This site on a putative restriction endonuclease domain-containing protein from Cyanophyceae posed a mixed chemical problem. Arginines and glutamates lay among aromatic rings and small side chains, so a binder had to cover nonpolar surface without leaving buried charges unpaired. All structures and binding effects described here were computed rather than measured, and they may be mistaken.

Target sequence: MNTLVADKLCSFEDYLQYDDGSANRYELVNGKLEVMNPPRLEHFLIARFLEKALESEINRKSLEWICFKDAGIRTGPQKSRLADICVVTLEQAQELTQKSLVFQTPPLLVVEVVSPESVNRDYRYKRSEYAAAEIVEYWIVDPILNKLSILRLEEGFYEETVLTASQPIVSQVFPELTLTVDQVLAAGNLGA

Starting minibinder: SRLERAAPAVREIYERHKDKYPEAAGAVYARFERLVAANSPDLDWELELLVDQMRVDFAYREWR

Here is the predicted structure of the unmutated complex.
């Protein structure tokens, strides 16, 4: 039985085996399991739209890549994050055959959609962890502030480009992607 | 101020890692100096990000 005591530090290996019988999703943060709230509708719809749009571009360009929702990314010895969206190579995904969906090599792209409870996590803590893990491109999609930040890793640090409104998303990972910030944010509204 | 807290943190982390990771420690310190010199309205925030990233980055390097 691989049950962990919530008050004790959890190794990464313990995290991979963790099963409390619930449908909860957890991040590992400095050895502590942190439960993730159910997504808000707006957050879910934006993430779903982006997953579909990126999968469509992957297919259109015949790229040997896979887009995942809610995959894990190990960002330290006792740290593992859940990425709203990540894009990896087929080879990276194949290395996890028969294993937990937690990447220990950098995805090509990570996207986080901001919720009120995740502002510091997305803009501060994940930003630092993803840069240290050498993830070359990180998007922060912010429906609260109506902006999209593209963070590109340059000499070990993220350089941020903030995009709004009708501005096109400019990505080195997806250089031919034809989406605007408005199109992404509008996906969060059923009444649009 | 964030500068008053960040400067000793940056120096401490640099001194701890410069012998084993001289290029990475040097790059982080150089970025600190550039941020301070630029003195943008977002300096406090940029310094928090730098210190956070320094700690995570060197922990990651020691782990790997």
């Amino acid at each position: 039985m691989n049950t962990l005591v919530a008050d004790k530090l959890c190794s990464f290996e313990d995290y991979l085996q963790y099963d409390d019988g619930s449908a909860n999703r957890y991040e590992l943060v400095n050895g502590k399991l942190e439960v993730m709230n159910p997504p808000r509708l707006e957050h879910f719809l934006i993430a779903r739209f982006l997953e579909k749009a990126l999968e469509s571009e992957i297919n259109r360009k015949s790229l040997e890549w896979i887009c995942f929702k809610d995959a894990g990314i190990r960002t330290g010895p006792q740290k593992s994050r859940l990425a709203d969206i990540c894009v990896v190579t087929l080879e990276q995904a194949q290395e996890l055959t028969q294993k937990s969906l937690v990447f220990q090599t950098p995805p090509l792209l990570v996207v986080e959609v901001v919720s009120p409870e995740s502002v510091n996590r997305d803009y501060r803590y994940k930003r630092s962890e993803y840069a240290a893990a050498e993830i070359v491109e990180y998007w922060i999609v912010d429906p609260i502030l109506n902006k999209l930040s593209i963070l590109r890793l340059e000499e070990g640090f993220y350089e941020e480009t903030v995009l709004t409104a009708s501005q096109p998303i400019v990505s080195q990972v997806f250089p031919e992607l034809t989406l605007t910030v408005d199109q992404v944010l509008a996906a969060g509204n059923l009444g649009a | 101020s964030r500068l008053e807290r960040a400067a000793p943190a940056v120096r401490e982390i640099y001194e701890r890692h410069k012998d084993k990771y001289p290029e990475a420690a040097g790059a982080v310190y150089a970025r600190f100096e550039r941020l301070v010199a630029a003195n943008s309205p977002d300096l406090d925030w940029e310094l928090e990000l730098l210190v956070d990233q320094m700690r995570v980055d060197f922990a990651y390097r020691e782990w790997r």

The binder had 64 residues, so every higher residue number below belongs to the target. Binder helix 3 supplied most of the interface, while helix 2 met the target around F157.

## Trial 1: A27R

Binder A27, on helix 2, only grazed target F157. The predicted effect of A27R on binding, judged against the start, was an improvement, and it became the baseline. The arginine lay against E155 and hydrogen-bonded to its backbone, probably anchoring a loop that alanine could not reach.

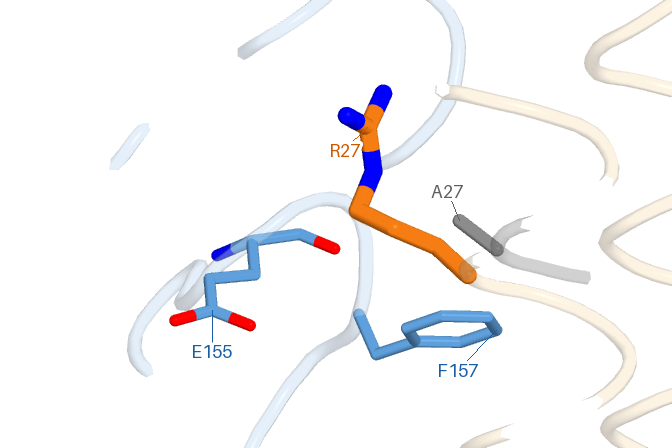
A27R near target E155 and F157, with the old side chain gray, the new one orange and target residues blue. In every panel, a dashed line is a polar contact in that particular model; the discussion ignores those that don't recur across predictions.

## Trial 2: D52E

On helix 3, D52 formed a salt bridge with target R124. With D52E, predicted binding went up, and the swap was carried forward. Glutamate rested against Y125, while binder L49 lost touch with R124. The extra methylene probably helped by extending the acid's reach. The salt bridge was absent here, though both it and the L49 contact reappeared in later models.

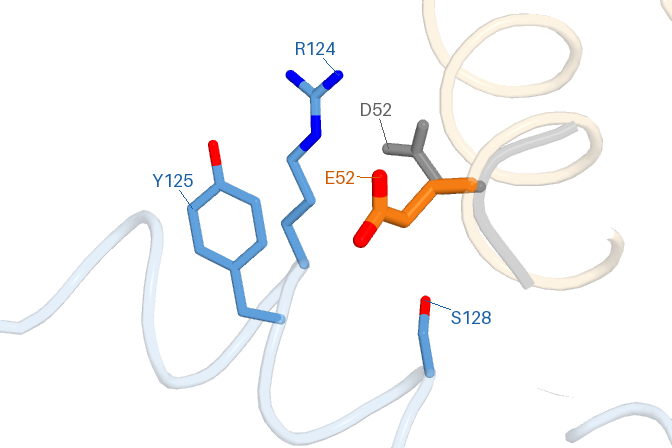
D52E with target R124, Y125 and S128.

## Trial 3: L49A

L49A shortened a helix 3 leucine that leaned on target R127. This variant was one to drop, predicted to bind far worse than the baseline. Alanine made no stable contact, suggesting that leucine's cover of the arginine's hydrocarbon stem mattered.

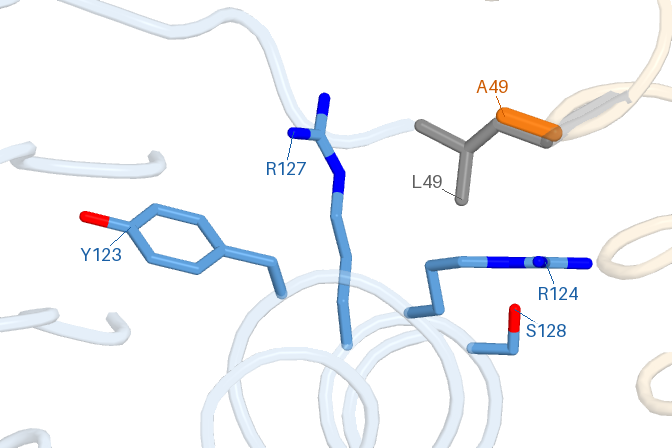
L49A with target Y123, R124, R127 and S128.

## Trial 4: R27M

R27M replaced the arginine that touched target E155 and bonded to its backbone. Against the target, this form was predicted to perform worse than the baseline. Methionine kept the packing but could not donate the hydrogen bond, so length alone was apparently insufficient.

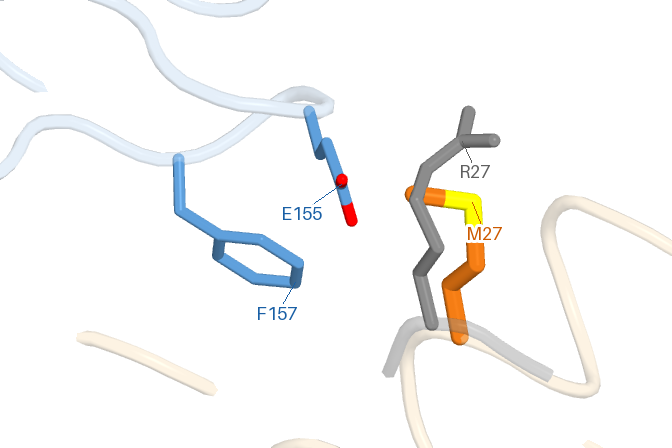
R27M with target E155 and F157.

## Trial 5: R27P

R27P exchanged the same E155-bound arginine for proline. The computed effect was a reduction in binding relative to the baseline. Proline lost E155 and merely brushed F157, and it may also have strained helix 2, since it lacks a backbone amide hydrogen.

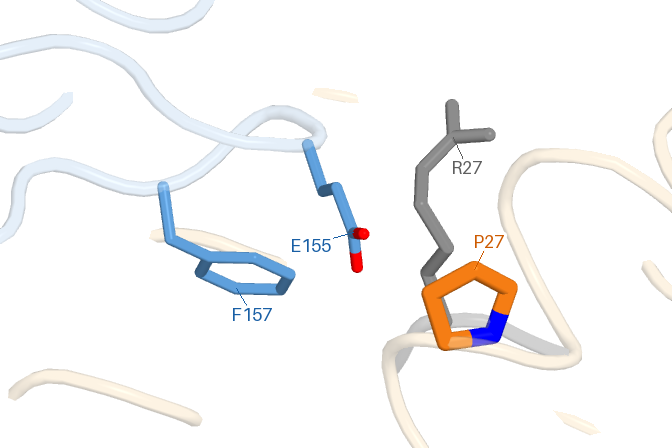
R27P with target E155 and F157.

## Trial 6: V28G

V28, on helix 2, sat against target F157. With V28G, modelled binding rose, and the swap joined A27R/D52E in the baseline. Glycine hardly reached F157, so the contacts did not explain the gain. Removing a branched side chain may have let its neighbours settle more comfortably.

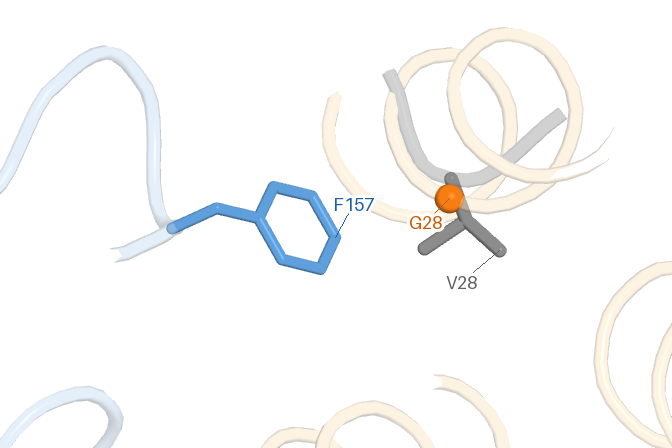
V28G with target F157.

## Trial 7: G26A

G26A added a methyl group at a helix 2 position with no lasting target contact. The prediction was essentially no gain and no loss, so the baseline kept glycine. Alanine did not engage the target either, which probably explained the indifference.

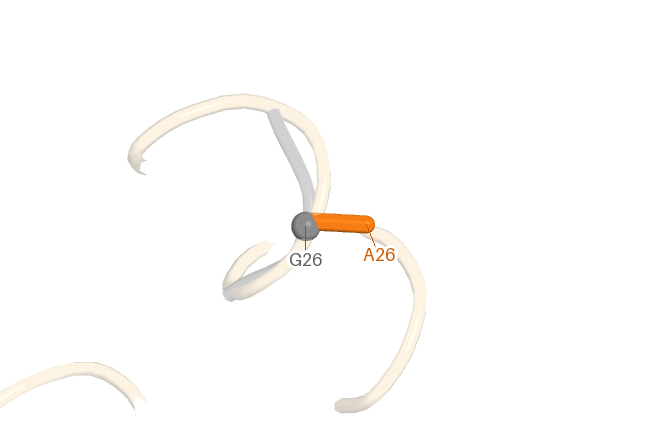
G26A, with no target residue close enough to draw.

## Trial 8: Q53M

Q53, on helix 3, lay against target S128 and F157. The Q53M form was expected to bind less well than the baseline. Methionine touched the same residues, leaving the loss unexplained by contacts, though a polar amide may suit this spot better than a thioether.

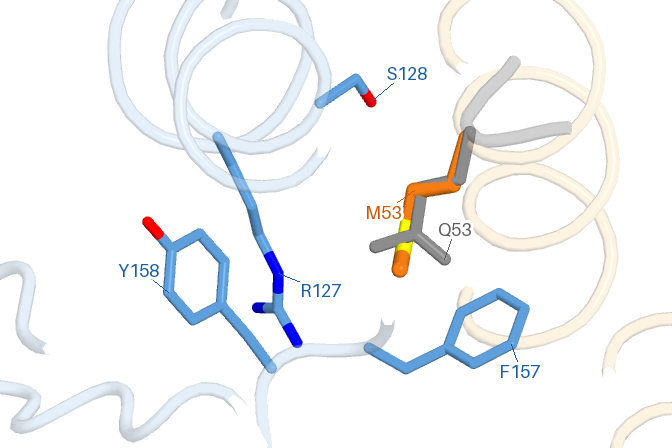
Q53M with target R127, S128, F157 and Y158.

## Trial 9: W63V

Near the end of helix 3, W63 covered target R74, G76 and P77. The effect of W63V was a fall in predicted binding from the baseline. Valine retained only P77, probably being too small to span the patch. Contacts also shifted along the helix: among other changes, Q53 gained a hydrogen bond to the G156 backbone and E52 lost its bridge to R124.

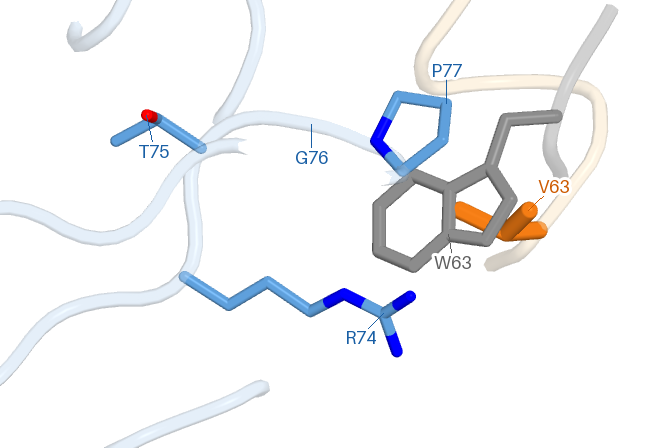
W63V with target R74, T75, G76 and P77.

## Trial 10: R31I

R31, on helix 2, rested on target F157 and formed a salt bridge with E159. With R31I, computed binding went down from the baseline. Isoleucine kept only the F157 contact. Binder R34 took over the bridge and M54 met F157, but these apparently fell short of replacing the original arginine.

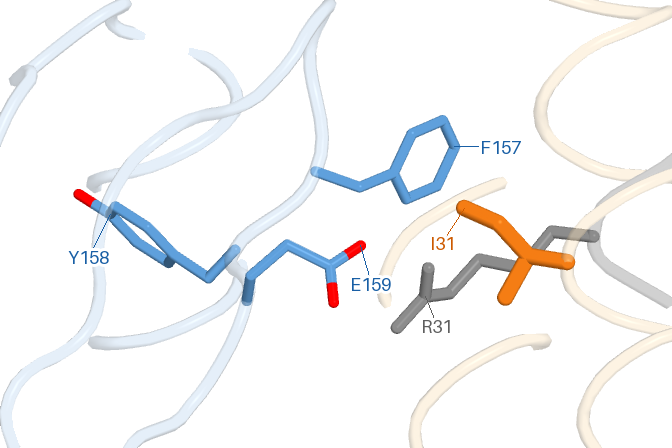
R31I with target F157, Y158 and E159.

## Trial 11: L49D

In the current baseline, L49 touched both target R124 and R127. The L49D variant was set aside, with weaker predicted binding. Aspartate formed a salt bridge with R127, but W45 lost R124, and E52 lost both R124 and Y125. The new charge pair seemingly could not repay the disruption around it.

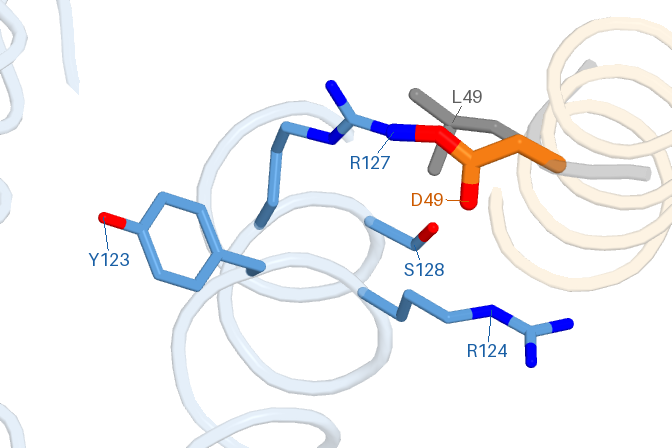
L49D with target Y123, R124, R127 and S128.

## Trial 12: W63K

W63K put lysine where tryptophan spanned target R74, G76 and P77. This form performed far worse than the baseline in predicted binding. The binder could not be placed reliably, so no new contacts could be read. Losing the flat ring and bringing a positive charge near R74 were both plausible causes.

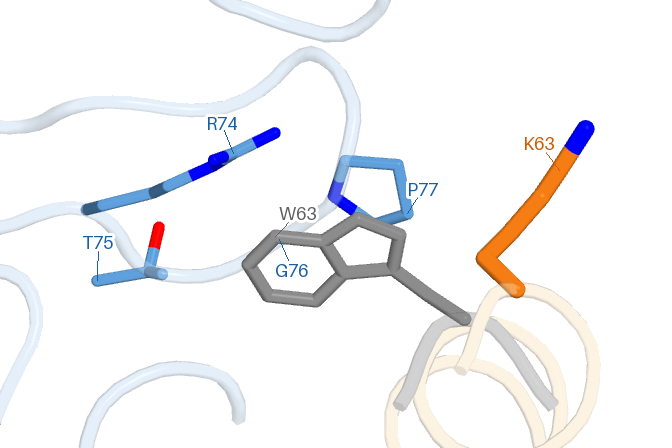
W63K with target R74, T75, G76 and P77.

## Trial 13: Y60R

Y60, on helix 3, nestled against target T75, A132 and A133. Judged against the baseline, the modelled effect of Y60R was reduced binding. Arginine kept both alanines and hydrogen-bonded to the A132 backbone, but lost T75. These small residues probably suited a broad ring better than a flexible, charged chain.

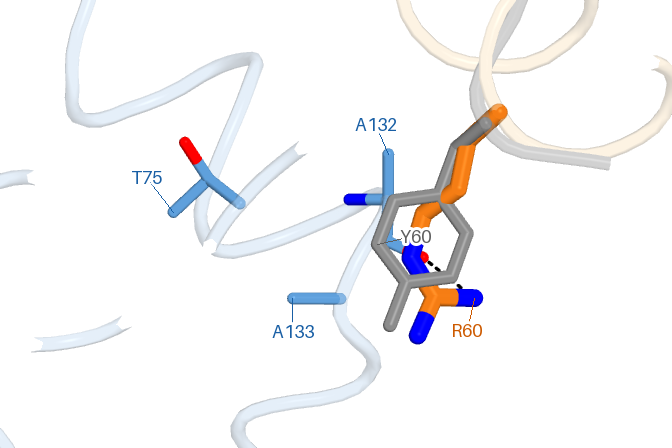
Y60R with target T75, A132 and A133.

## Trial 14: V56N

V56, on helix 3, pressed against target S128 and E129. With V56N, predicted binding fell below the baseline. Asparagine kept S128 and hydrogen-bonded to K79, but the E129 contact and the E52 bridge to R124 disappeared. The new bond may not have covered the cost of stripping water from an amide.

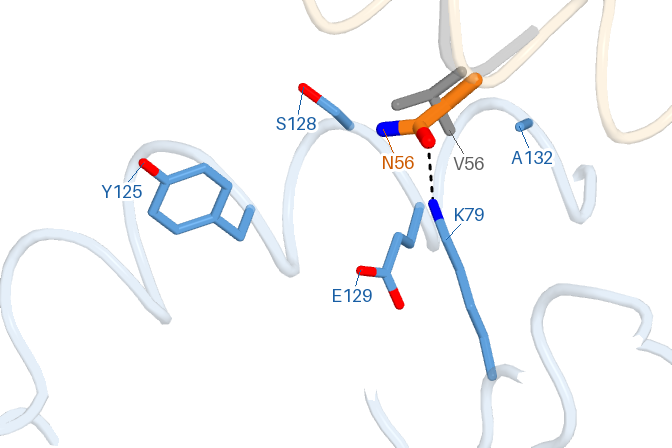
V56N with target K79, Y125, S128, E129 and A132.

## Trial 15: E52S

E52 paired with target R124 and lay along Y125. The E52S variant was discarded, as it was expected to bind worse than the baseline. Serine only skimmed R124 and S128. Together with the aspartate comparison, this suggested that the position benefited from length and probably from negative charge too.

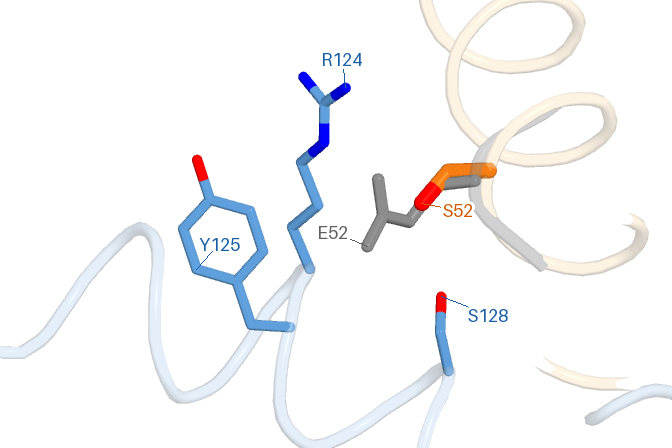
E52S with target R124, Y125 and S128.

## Trial 16: L49W

L49W enlarged the leucine lying against target R124 and R127. This form was predicted to bind far worse than the baseline. Tryptophan kept only R127, and although E52 gained packing against R124, W45 lost R124 and Q53 lost S128. With alanine and aspartate also disfavored, the space seemed to suit a medium-sized hydrophobic side chain.

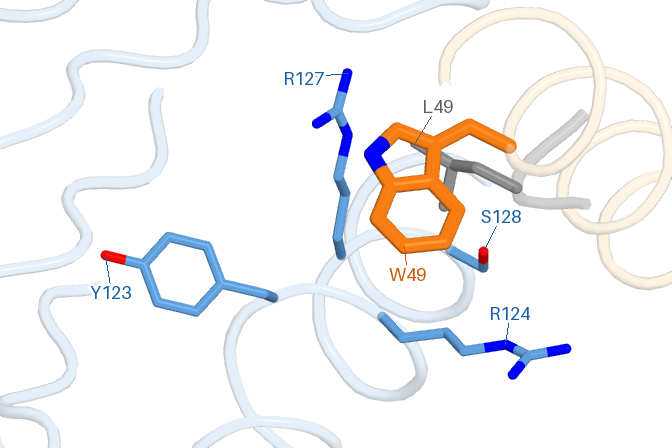
L49W with target Y123, R124, R127 and S128.

## Trial 17: L50F

L50, on helix 3, contacted target F157. The computed effect of L50F was weaker binding than the baseline. Phenylalanine still met F157, but R27 lost its hydrogen bond to the E155 backbone, perhaps because the larger ring nudged helix 2 out of position.

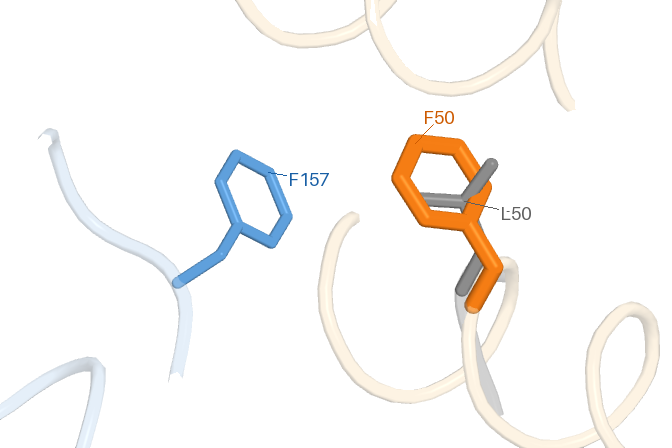
L50F with target F157.

## Trial 18: W63N

W63N placed a small amide where tryptophan covered target R74, G76 and P77. Predicted binding dropped far below the baseline. Asparagine touched only P77, although binder Y60 picked up G76. As with valine and lysine, the likely problem was the missing aromatic face.

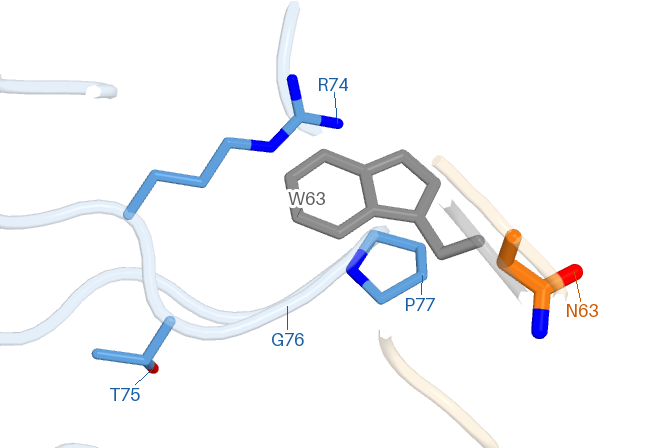
W63N with target R74, T75, G76 and P77.

## What the predictions favored

The best design was A27R/V28G/D52E, with a confidently modelled interface and far better predicted binding than the start.

Final sequence: SRLERAAPAVREIYERHKDKYPEAAGRGYARFERLVAANSPDLDWELELLVEQMRVDFAYREWR

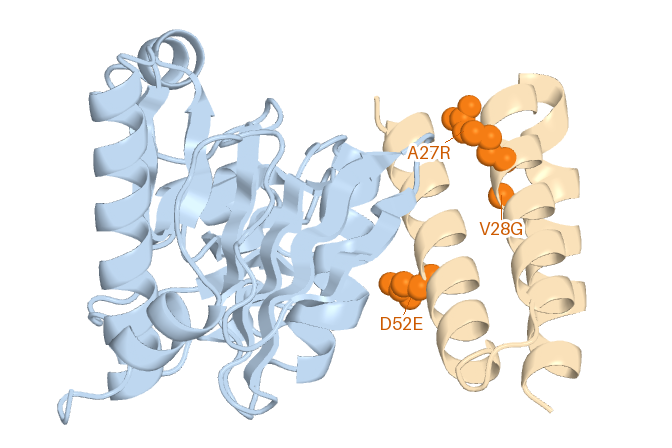
The final complex, with the target pale blue, the binder pale orange and the A27R/V28G/D52E changes as orange spheres.

On binder helix 3, the predictions favored a medium-sized hydrophobe at 49 against target R124 and R127, and tryptophan at 63 over R74, G76 and P77. Swaps at these positions caused the largest predicted losses. Between them, the preferred residues were leucine at 50, a long acid at 52, glutamine at 53, a compact nonpolar residue at 56 and an aromatic ring at 60. W45 and E48 also engaged R124 but were never varied.

On helix 2, the models favored arginine at 27 for the E155 backbone, arginine at 31 for F157 and E159, and glycine over valine at 28. They argued against adding bulk at 49 or 50, shrinking 49, 52 or 63, and trading nonpolar packing for a new hydrogen bond or salt bridge at 49, 56 or 60.